Editing an antibody Fv against ribosomal protein uL29

The starting design was an antibody Fv set against a largely helical patch of uL29, a protein of the large ribosomal subunit, from Acidobacteriota.

Target: MKLEELKDTKKIREFSLDQLKHEEKELKDQLLKLRFQLVAGQITNHNIIKAYKKGLARVKTVIVEKERSGAQNGK

Starting design: VH: QVQLVQSGAEVKKPGSSVKVSCKAFGGSLSDLFLSWVRQAPGQGLEWMGRIVAIFDYINYAQKFQGRVTLIADKSTNTAYMELSSLRSEDTAVYYCAGGDFEGDPTSFDIWGQGTMVTVSS VL: DIQMTQSPSSLSASVGDRVTITCRASQGIDDFLAWYQQKPEKAPKSLIYAADSLESGVPSRFSGSGSGTDFTLTISSLQPEDFATYYCQQLYRGLTTFGGGTKVEIK

In silico complex, binder last:
């Protein structure tokens, strides 16, 4: 998922629950690499890290929304 | 929350080495950006180096290059700082400090309690 | 190495005073600056990261500002628990250095 998509909750909601769980894992891995690059001095702009952190929070929020809807509808 | 618990105070002679431990509780050492920071009595804070265990990455402050060794033992969830060729000016409280990957890597929001190392003849 | 010059080295203030502490970096460090509070015989506590972002649980009377070379920590209304030593720290390009500290004492 690209950074522009992560800023737009409507775009995030277009993904399926399974796709979003995959994207959550990919975002965590991307954040880990970016944070390492920052402490290693390979990048000097931590605003990109802030943006990905906010995107991950939005993805987690939508995952919870879809899980609640699925649990209510699965009866 | 992760807690960092350090080994006890040590008294050392000049020319010897010290190895201070820092054990992580409530989380994995592999999930930390971990630094070592010292503070001589009545003095300020001095960064010694950083270890990022998951990436096998170590970076030393130039002042300590060649005298300090940072180690992460994932099997015991314990990090170590070894400082060799001790001098009286190495008398200080030594801290392990850092943060996890979920936190901001530009600050140290988790600190051990400190380990006093006294170097005297 | 990037030197951090912190001023003043000490100050005396009364409860309720507005306190301002400064740090100057020897070269530009963007917003890679943190502020810490340390009380006697205790480990430092993180207050501010990324120059102006307040750590969770830190009272709103603390604020940070600046970017590049000149940075400020402000305590808007000093409380009894705020008498401590304050340190700035730069984390630019993978190395880090601390400022010399500012001791805030009761007037």
């Amino acid at each position: 998922m690209k950074l522009e998509e992560l800023k737009d909750t409507k775009k995030i909601r277009e993904f399926s629950l399974d796709q979003l769980k995959h994207e959550e894992k990919e975002l965590k891995d991307q954040l880990l690499k970016l944070r390492f690059q920052l402490v290693a001095g390979q990048i000097t702009n931590h605003n990109i890290i802030k943006a990905y952190k906010k995107g991950l929070a939005r993805v987690k929020t939508v995952i919870v929304e879809k899980e609640r809807s699925g649990a209510q509808n699965g009866k | 929350q992760v807690q960092l618990v350090q080994s006890g105070a040590e008294v050392k002679k000049p020319g010897s080495s010290v190895k201070v431990s820092c054990k992580a509780f409530g989380g994995s050492l592999s999930d930390l950006f971990l630094s070592w920071v010292r503070q001589a009595p009545g003095q300020g804070l001095e960064w010694m180096g950083r270890i990022v265990a998951i990436f096998d990455y170590i970076n030393y402050a130039q002042k300590f290059q060649g005298r300090v060794t940072l180690i992460a033992d994932k099997s015991t969830n314990t990090a170590y700082m070894e400082l060799s060729s001790l001098r009286s000016e190495d008398t200080a409280v030594y801290y392990c400090a850092g943060g996890d990957f979920e936190g901001d890597p530009t600050s140290f929001d988790i600190w051990g309690q400190g380990t006093m190392v006294t170097v005297s003849s | 190495d990037i030197q951090m010059t912190q001023s003043p080295s000490s100050l005396s203030a009364s409860v309720g005073d507005r306190v301002t502490i400064t740090c100057r970096a020897s070269q530009g460090i963007d917003d890679f600056l943190a502020w810490y509070q340390q009380k006697p015989e205790k480990a430092p506590k993180s207050l501010i990261y990324a120059a102006d972002s307040l750590e969770s649980g830190v009272p709103s009377r603390f604020s940070g500002s600046g970017s590049g070379t000149d940075f400020t920590l402000t305590i808007s209304s000093l409380q009894p628990e705020d008498f401590a030593t304050y340190y700035c720290q730069q984390l630019y390009r993978g190395l880090t250095t601390f400022g010399g500290g500012t001791k805030v004492e009761i007037k």

Binder residues carry H: or L: for the heavy or light chain and are numbered sequentially along each; target residues have no prefix. The heavy chain covered a mostly hydrophobic stretch. H:Phe33 lay against Arg35, Phe36 and Val39, while H:Arg50, H:Phe55 and H:Tyr57 of CDR-H2 together met Leu32, Phe36, Val39 and Ala40. CDR-H3 reached Leu32, Arg35 and Leu38, and the light chain sat against Leu38, Thr44 and His46.

All structures here, and every gain or loss, are computational estimates rather than measurements.

1. L:Phe32→Asp with L:Tyr92→Phe was predicted to improve binding, and this variant became the current lead. In CDR-L1, the aspartate gave up the ring's contact with Leu38 but stayed against His46 and hydrogen-bonded to it. L:Phe92 still met Thr44 without the hydroxyl. H:Asp104 also gained a hydrogen bond to His46 and L:Leu91 reached Val39, so better polar pairing with the histidine is one possible explanation.

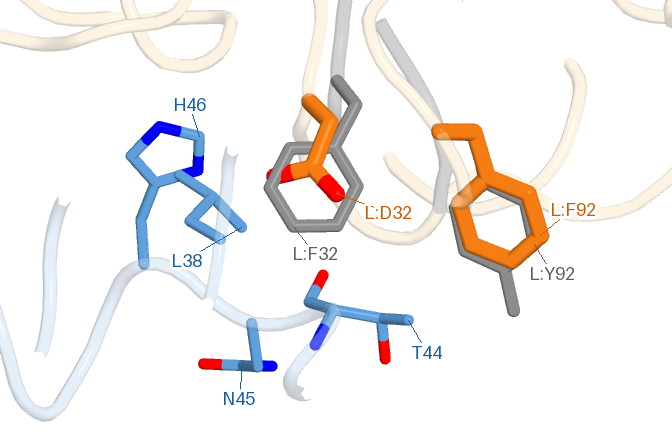
L:Phe32→Asp and L:Tyr92→Phe beside Leu38, Thr44 and His46, with old side chains gray, new ones orange and target residues blue. The close-ups each come from a single predicted structure, whose polar contacts are dashed; only those that persist from model to model count as bonds in the text.

2. With H:Arg50→Gln and L:Phe92→Met, predicted affinity fell sharply. The arginine had rested on Val39 and the phenylalanine on Thr44. The variant could not be placed reliably on the target, so there were no new contacts to explain the loss.

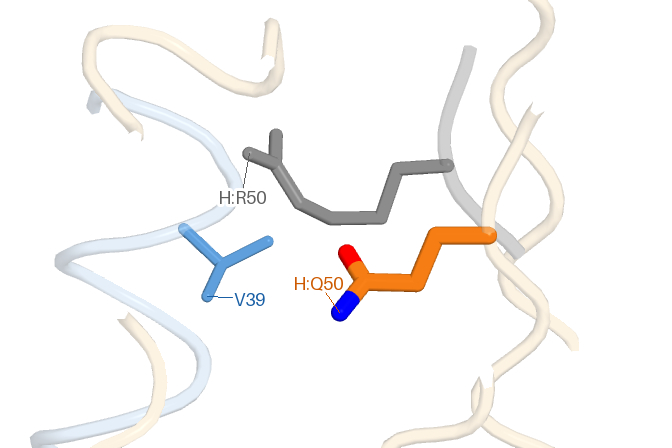
H:Arg50→Gln next to Val39.

3. H:Gly103→Ser, L:Ala50→Leu and L:Gly94→Ala were together disfavored by the calculation. The serine made a backbone hydrogen bond to Arg35, the leucine settled against His46 and Lys50, and the alanine remained peripheral. H:Glu102 even gained a salt bridge to Lys60. However, H:Asp104 lost its bond to His46 and L:Leu91 left Val39, which may have outweighed the additions.

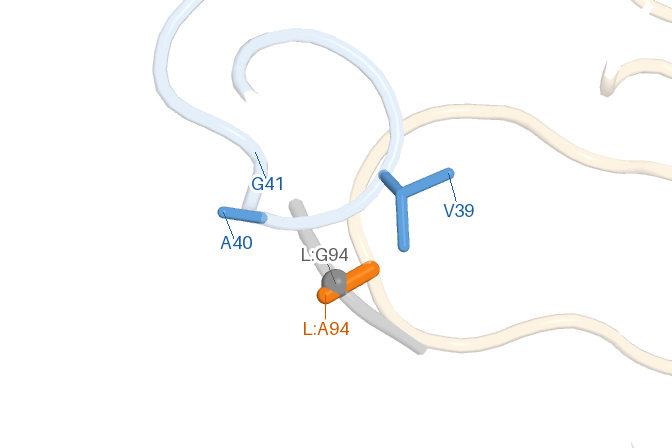
L:Gly94→Ala near Val39, Ala40 and Gly41.

4. The pair H:Phe55→Asp and L:Phe92→Gly was predicted to be severely damaging. It removed one ring from Leu32 and Phe36 and another from Thr44, and no dependable arrangement of the complex emerged. A carboxylate is costly to bury against hydrophobic side chains, which may have contributed.

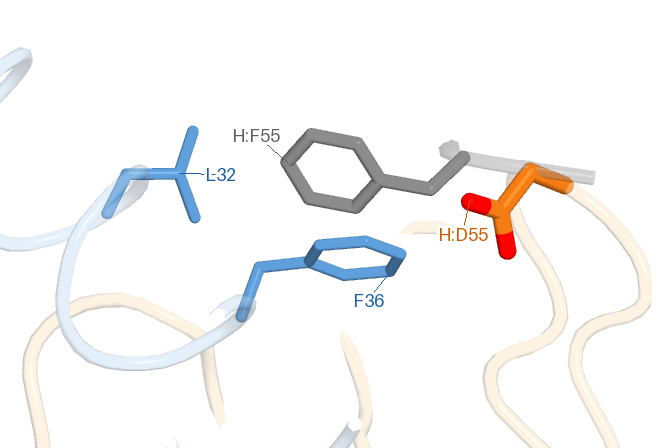
H:Phe55→Asp beside Leu32 and Phe36.

5. Two CDR-H3 edits, H:Glu102→Tyr and H:Asp104→Asn, greatly reduced predicted binding. The original residues had supplied a backbone hydrogen bond to Arg35 and a hydrogen bond to His46, respectively. Negative charge may suit this loop near a basic target, but the variant's placement was too uncertain to tell.

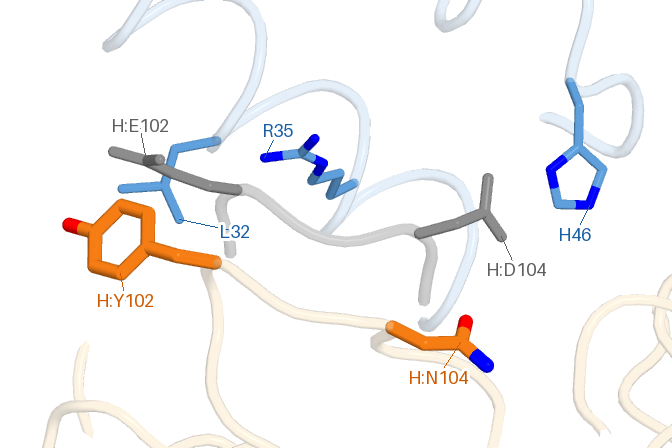
H:Glu102→Tyr and H:Asp104→Asn with Leu32, Arg35 and His46.

6. H:Glu102→Asp and L:Asp32→Leu were predicted to be advantageous, and both were carried forward. The shorter acid kept the backbone bond to Arg35. The leucine gave up a hydrogen bond to His46 but lay against both that residue and Leu38. With H:Asp104 still bonded to the histidine, hydrophobic cover may have been more useful here.

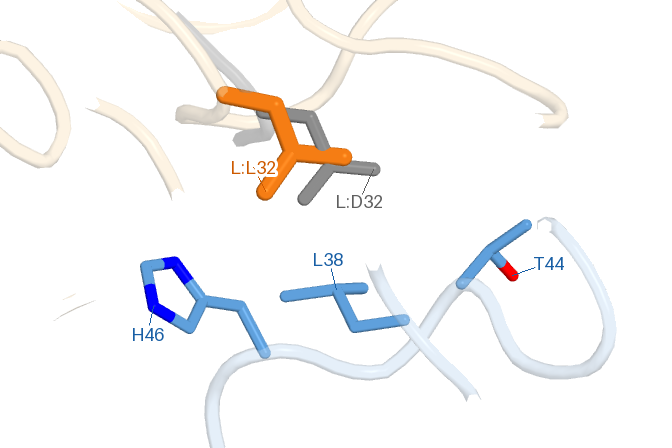
L:Asp32→Leu among Leu38, Thr44 and His46.

7. Combining H:Val52→Leu, H:Phe101→Tyr and H:Pro105→Leu was predicted to impair binding badly. H:Leu52 added Val39 to its contact with Phe36, H:Tyr101 shifted from Leu32 toward Arg35, and H:Leu105 exchanged Val39 for Leu38 and Ile49. Meanwhile H:Phe33 came away from Arg35 and Phe36, and H:Asp104 lost its bond to His46. The larger side chains may have displaced well-seated neighbors.

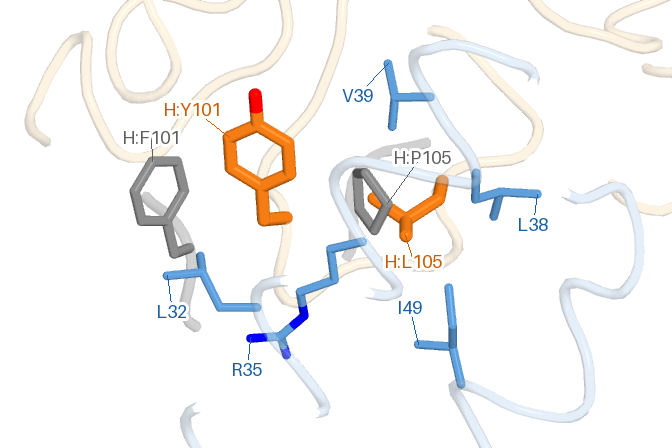
H:Pro105→Leu and H:Phe101→Tyr with Leu32, Arg35, Leu38, Val39 and Ile49.

8. After L:Leu32→Ala and L:Phe92→Val, predicted affinity fell. The alanine no longer reached Leu38 and only grazed His46, while the valine hardly met Thr44. H:Thr106 moved against Leu38 and His46, but apparently did not make up for the trimmed side chains.

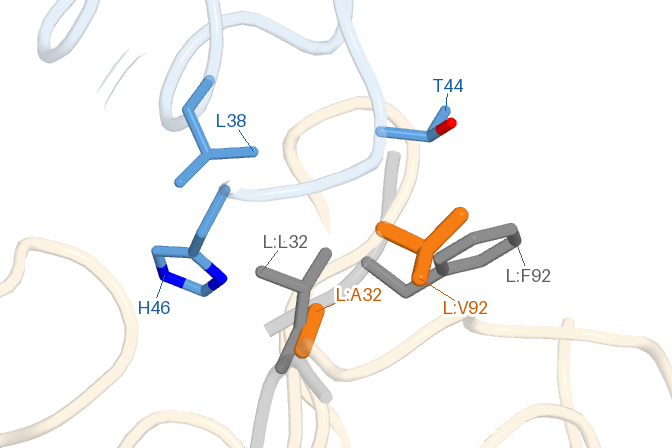
L:Leu32→Ala and L:Phe92→Val near Leu38, Thr44 and His46.

9. The variant carrying H:Gly103→Ala and L:Leu91→Pro had reduced predicted binding. Like the glycine, the alanine merely brushed Arg35. The proline lost the leucine's contact with Val39, and H:Val52 left Phe36. Those hydrophobic losses may explain the result, although H:Thr106 picked up Leu38 and Val39.

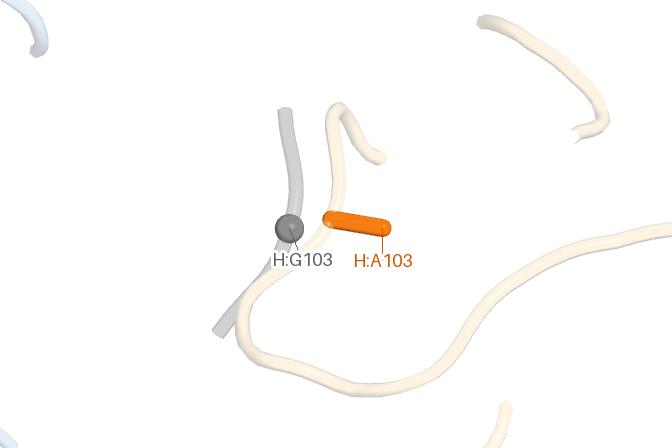
H:Gly103→Ala, with no target residue close enough to be drawn.

10. H:Asp104→Tyr plus L:Leu91→Val was strongly disfavored by the calculation. The tyrosine still hydrogen-bonded to His46 and also leaned on it, while the valine scarcely reached Val39. L:Leu32 lost His46, and L:Asp31 lost a salt bridge to Lys50. Keeping the hydrogen bond was not enough, perhaps because the ring crowded the light chain.

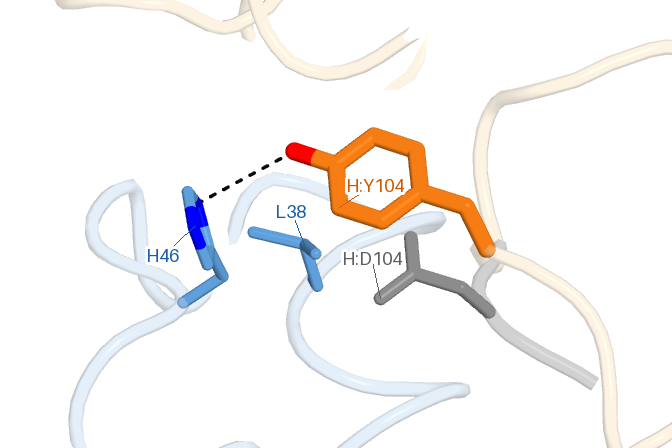
H:Asp104→Tyr beside Leu38 and His46.

11. Together, H:Tyr57→Ser, H:Gly103→Asn and L:Leu32→Gly were predicted to impair binding. The serine let go of Phe36 and Ala40, the glycine let go of Leu38 and His46, and the asparagine added little at Arg35. H:Phe33 also lost its packing. New hydrogen bonds elsewhere seemed a poor exchange for so much nonpolar contact.

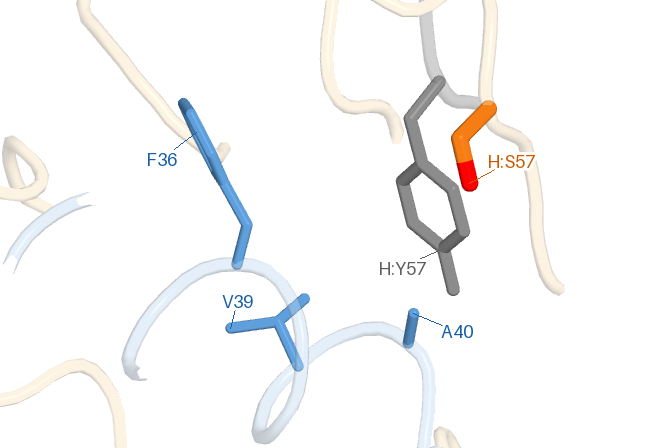
H:Tyr57→Ser near Phe36, Val39 and Ala40.

12. L:Asp31→Gly and the framework edit L:Tyr49→Phe lowered predicted affinity. Neither new residue kept a steady contact. The tyrosine had only skimmed Lys53, whereas the aspartate had hydrogen-bonded to His46 and paired with the positive charge of Lys50, making its removal the likelier cause.

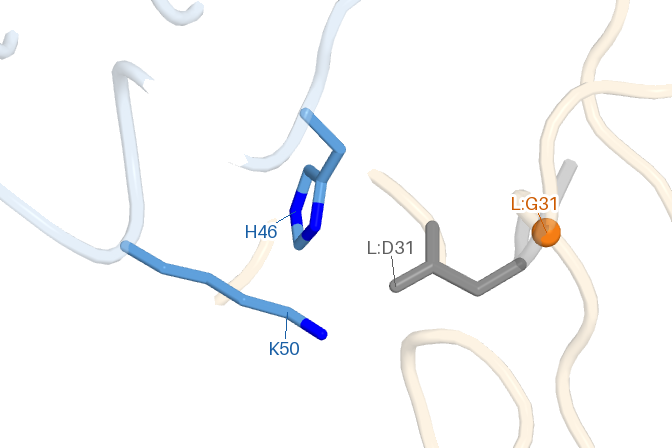
L:Asp31→Gly with His46 and Lys50.

13. H:Phe55→Met with H:Thr106→Glu was predicted to be damaging. The methionine retained Phe36 but not Leu32. The glutamate hydrogen-bonded to His46 while H:Asp104 stopped doing so, so the histidine simply changed partners. Packing around Phe36 was reshuffled too, suggesting that a flexible chain did not fully replace the ring.

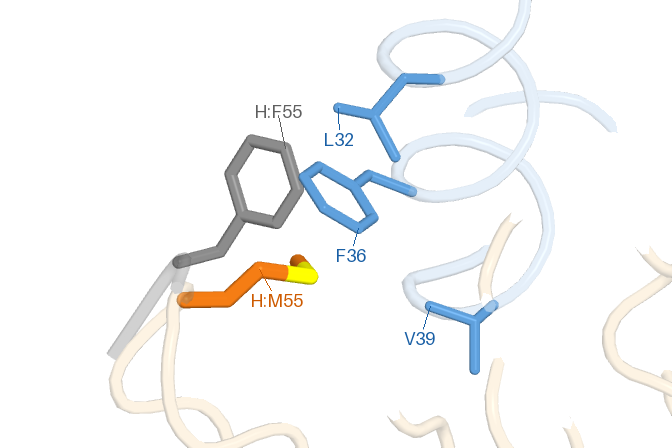
H:Phe55→Met beside Leu32, Phe36 and Val39.

14. With H:Phe101→Leu and L:Leu32→Phe, predicted binding was much reduced. H:Leu101 stayed on target Leu32 but lost the backbone bond to Arg35. The restored light-chain ring kept Leu38 and His46 and added Thr44. The harm may have been indirect, since H:Phe33 slipped off Arg35 and Phe36, and H:Asp104 no longer bonded to His46.

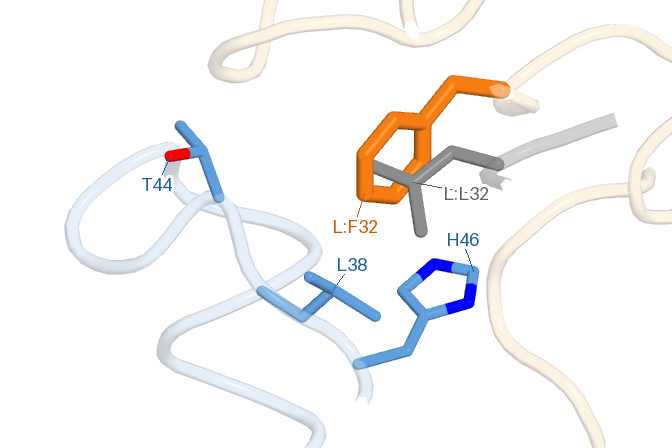
L:Leu32→Phe among Leu38, Thr44 and His46.

15. H:Phe33→Leu and H:Pro105→Ser were disfavored by the calculation. The leucine held Val39 but not Arg35 or Phe36, and the serine abandoned the proline's contacts with Arg35 and Val39. H:Asp104 turned from His46 to Lys53, as might happen if CDR-H3 rearranged without its rigid proline.

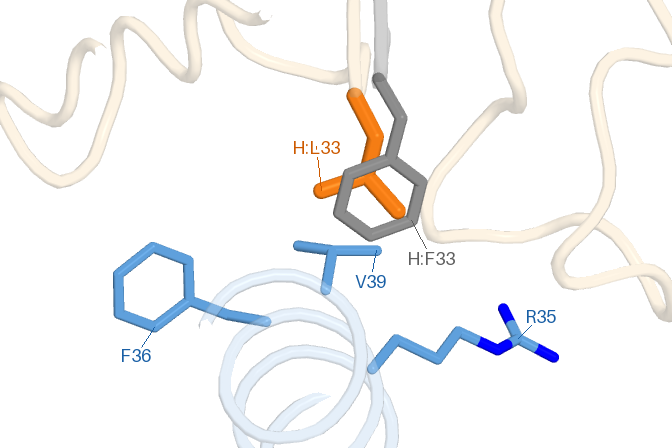
H:Phe33→Leu near Arg35, Phe36 and Val39.

16. With H:Ile54→Phe, H:Phe101→Thr and L:Arg93→Gly, predicted affinity rose, and the variant became the current lead. H:Phe54 reached target Leu32, where the isoleucine had made no lasting contact. H:Thr101 stayed on that leucine but lost the backbone bond to Arg35, while H:Gly103 gained one. L:Gly93 remained marginal. H:Arg50 also bonded to the Val39 backbone, and H:Pro105 reached Leu38. Fuller cover of the helix plausibly helped, though no single edit can be credited.

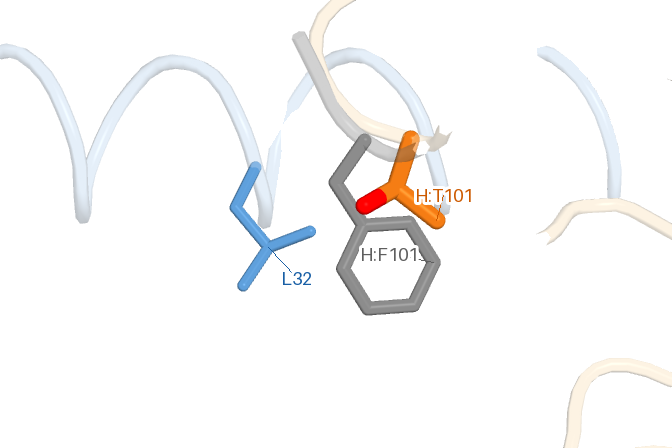
H:Phe101→Thr next to target Leu32.

17. The set H:Phe33→Ile, H:Asp102→Asn and L:Asp30→Phe was predicted to impair binding severely. The isoleucine missed Phe36, and the asparagine lost the backbone bond to Arg35. Although L:Phe30 gained packing on Thr44, neighboring L:Asp31 came off His46. A gain at the edge apparently could not offset these central losses.

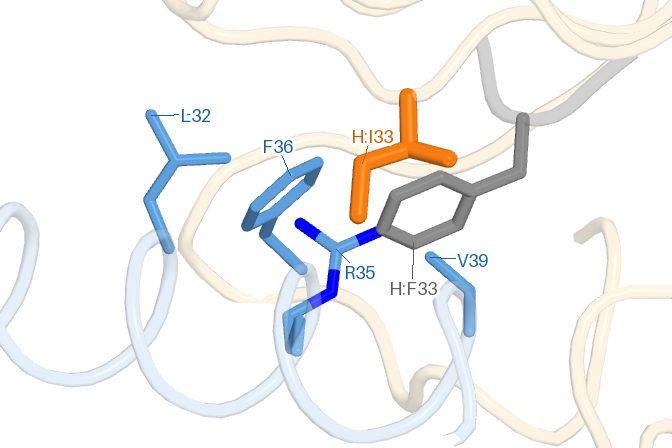
H:Phe33→Ile with Leu32, Arg35, Phe36 and Val39.

18. H:Asp102→Tyr and L:Gly94→Leu brought a steep fall in predicted affinity. The aspartate had made a backbone bond to Arg35, and the glycine had lain lightly alongside Leu38 through Gly41. Bulk may fit poorly at either site, but without a trustworthy model of the complex the cause stayed open.

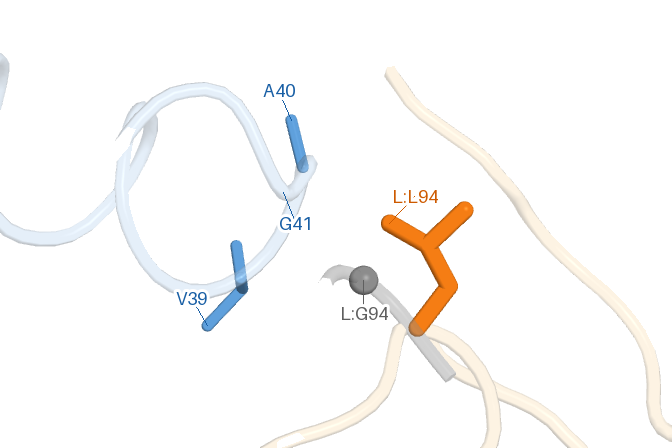
L:Gly94→Leu near Val39, Ala40 and Gly41.

Variant 16 was the best overall, with predicted binding far better than at the start and an interface modelled with moderate confidence. Its net edits were H:Ile54→Phe, H:Phe101→Thr, H:Glu102→Asp, L:Phe32→Leu, L:Tyr92→Phe and L:Arg93→Gly.

Final design: VH: QVQLVQSGAEVKKPGSSVKVSCKAFGGSLSDLFLSWVRQAPGQGLEWMGRIVAFFDYINYAQKFQGRVTLIADKSTNTAYMELSSLRSEDTAVYYCAGGDTDGDPTSFDIWGQGTMVTVSS VL: DIQMTQSPSSLSASVGDRVTITCRASQGIDDLLAWYQQKPEKAPKSLIYAADSLESGVPSRFSGSGSGTDFTLTISSLQPEDFATYYCQQLFGGLTTFGGGTKVEIK

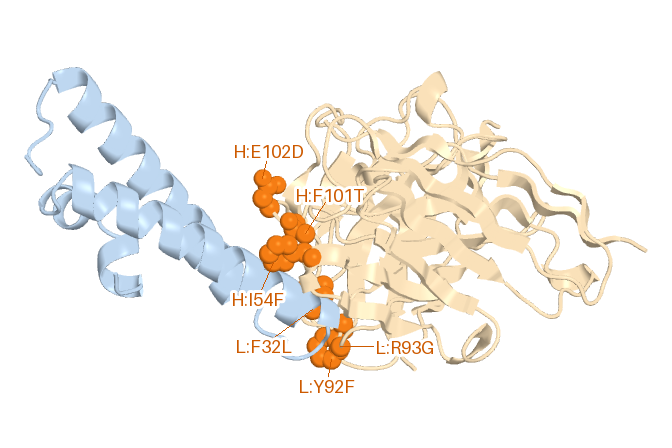
The final complex, with the target pale blue, the binder pale orange and side chains that differ from the start as orange spheres.

Every variant combined edits, so preferences at single positions are inferences. The predictions favor aromatic side chains at H:33, H:54, H:55 and H:57 over the target's Leu32, Phe36 and Val39 face, with H:Arg50 alongside Val39. At Arg35 they favor backbone hydrogen bonds from a CDR-H3 that keeps H:Asp102, H:Gly103 and H:Pro105. Around His46 they favor aspartates at H:104 and L:31, the latter also pairing with Lys50, and a medium-sized hydrophobic residue at L:32 that reaches Leu38. Phenylalanine at L:92 covers Thr44.

The predictions argue against shrinking those rings, removing those acids or crowding CDR-H3 with bulkier residues. New contacts tended not to pay when they displaced H:Phe33 or the partners of His46.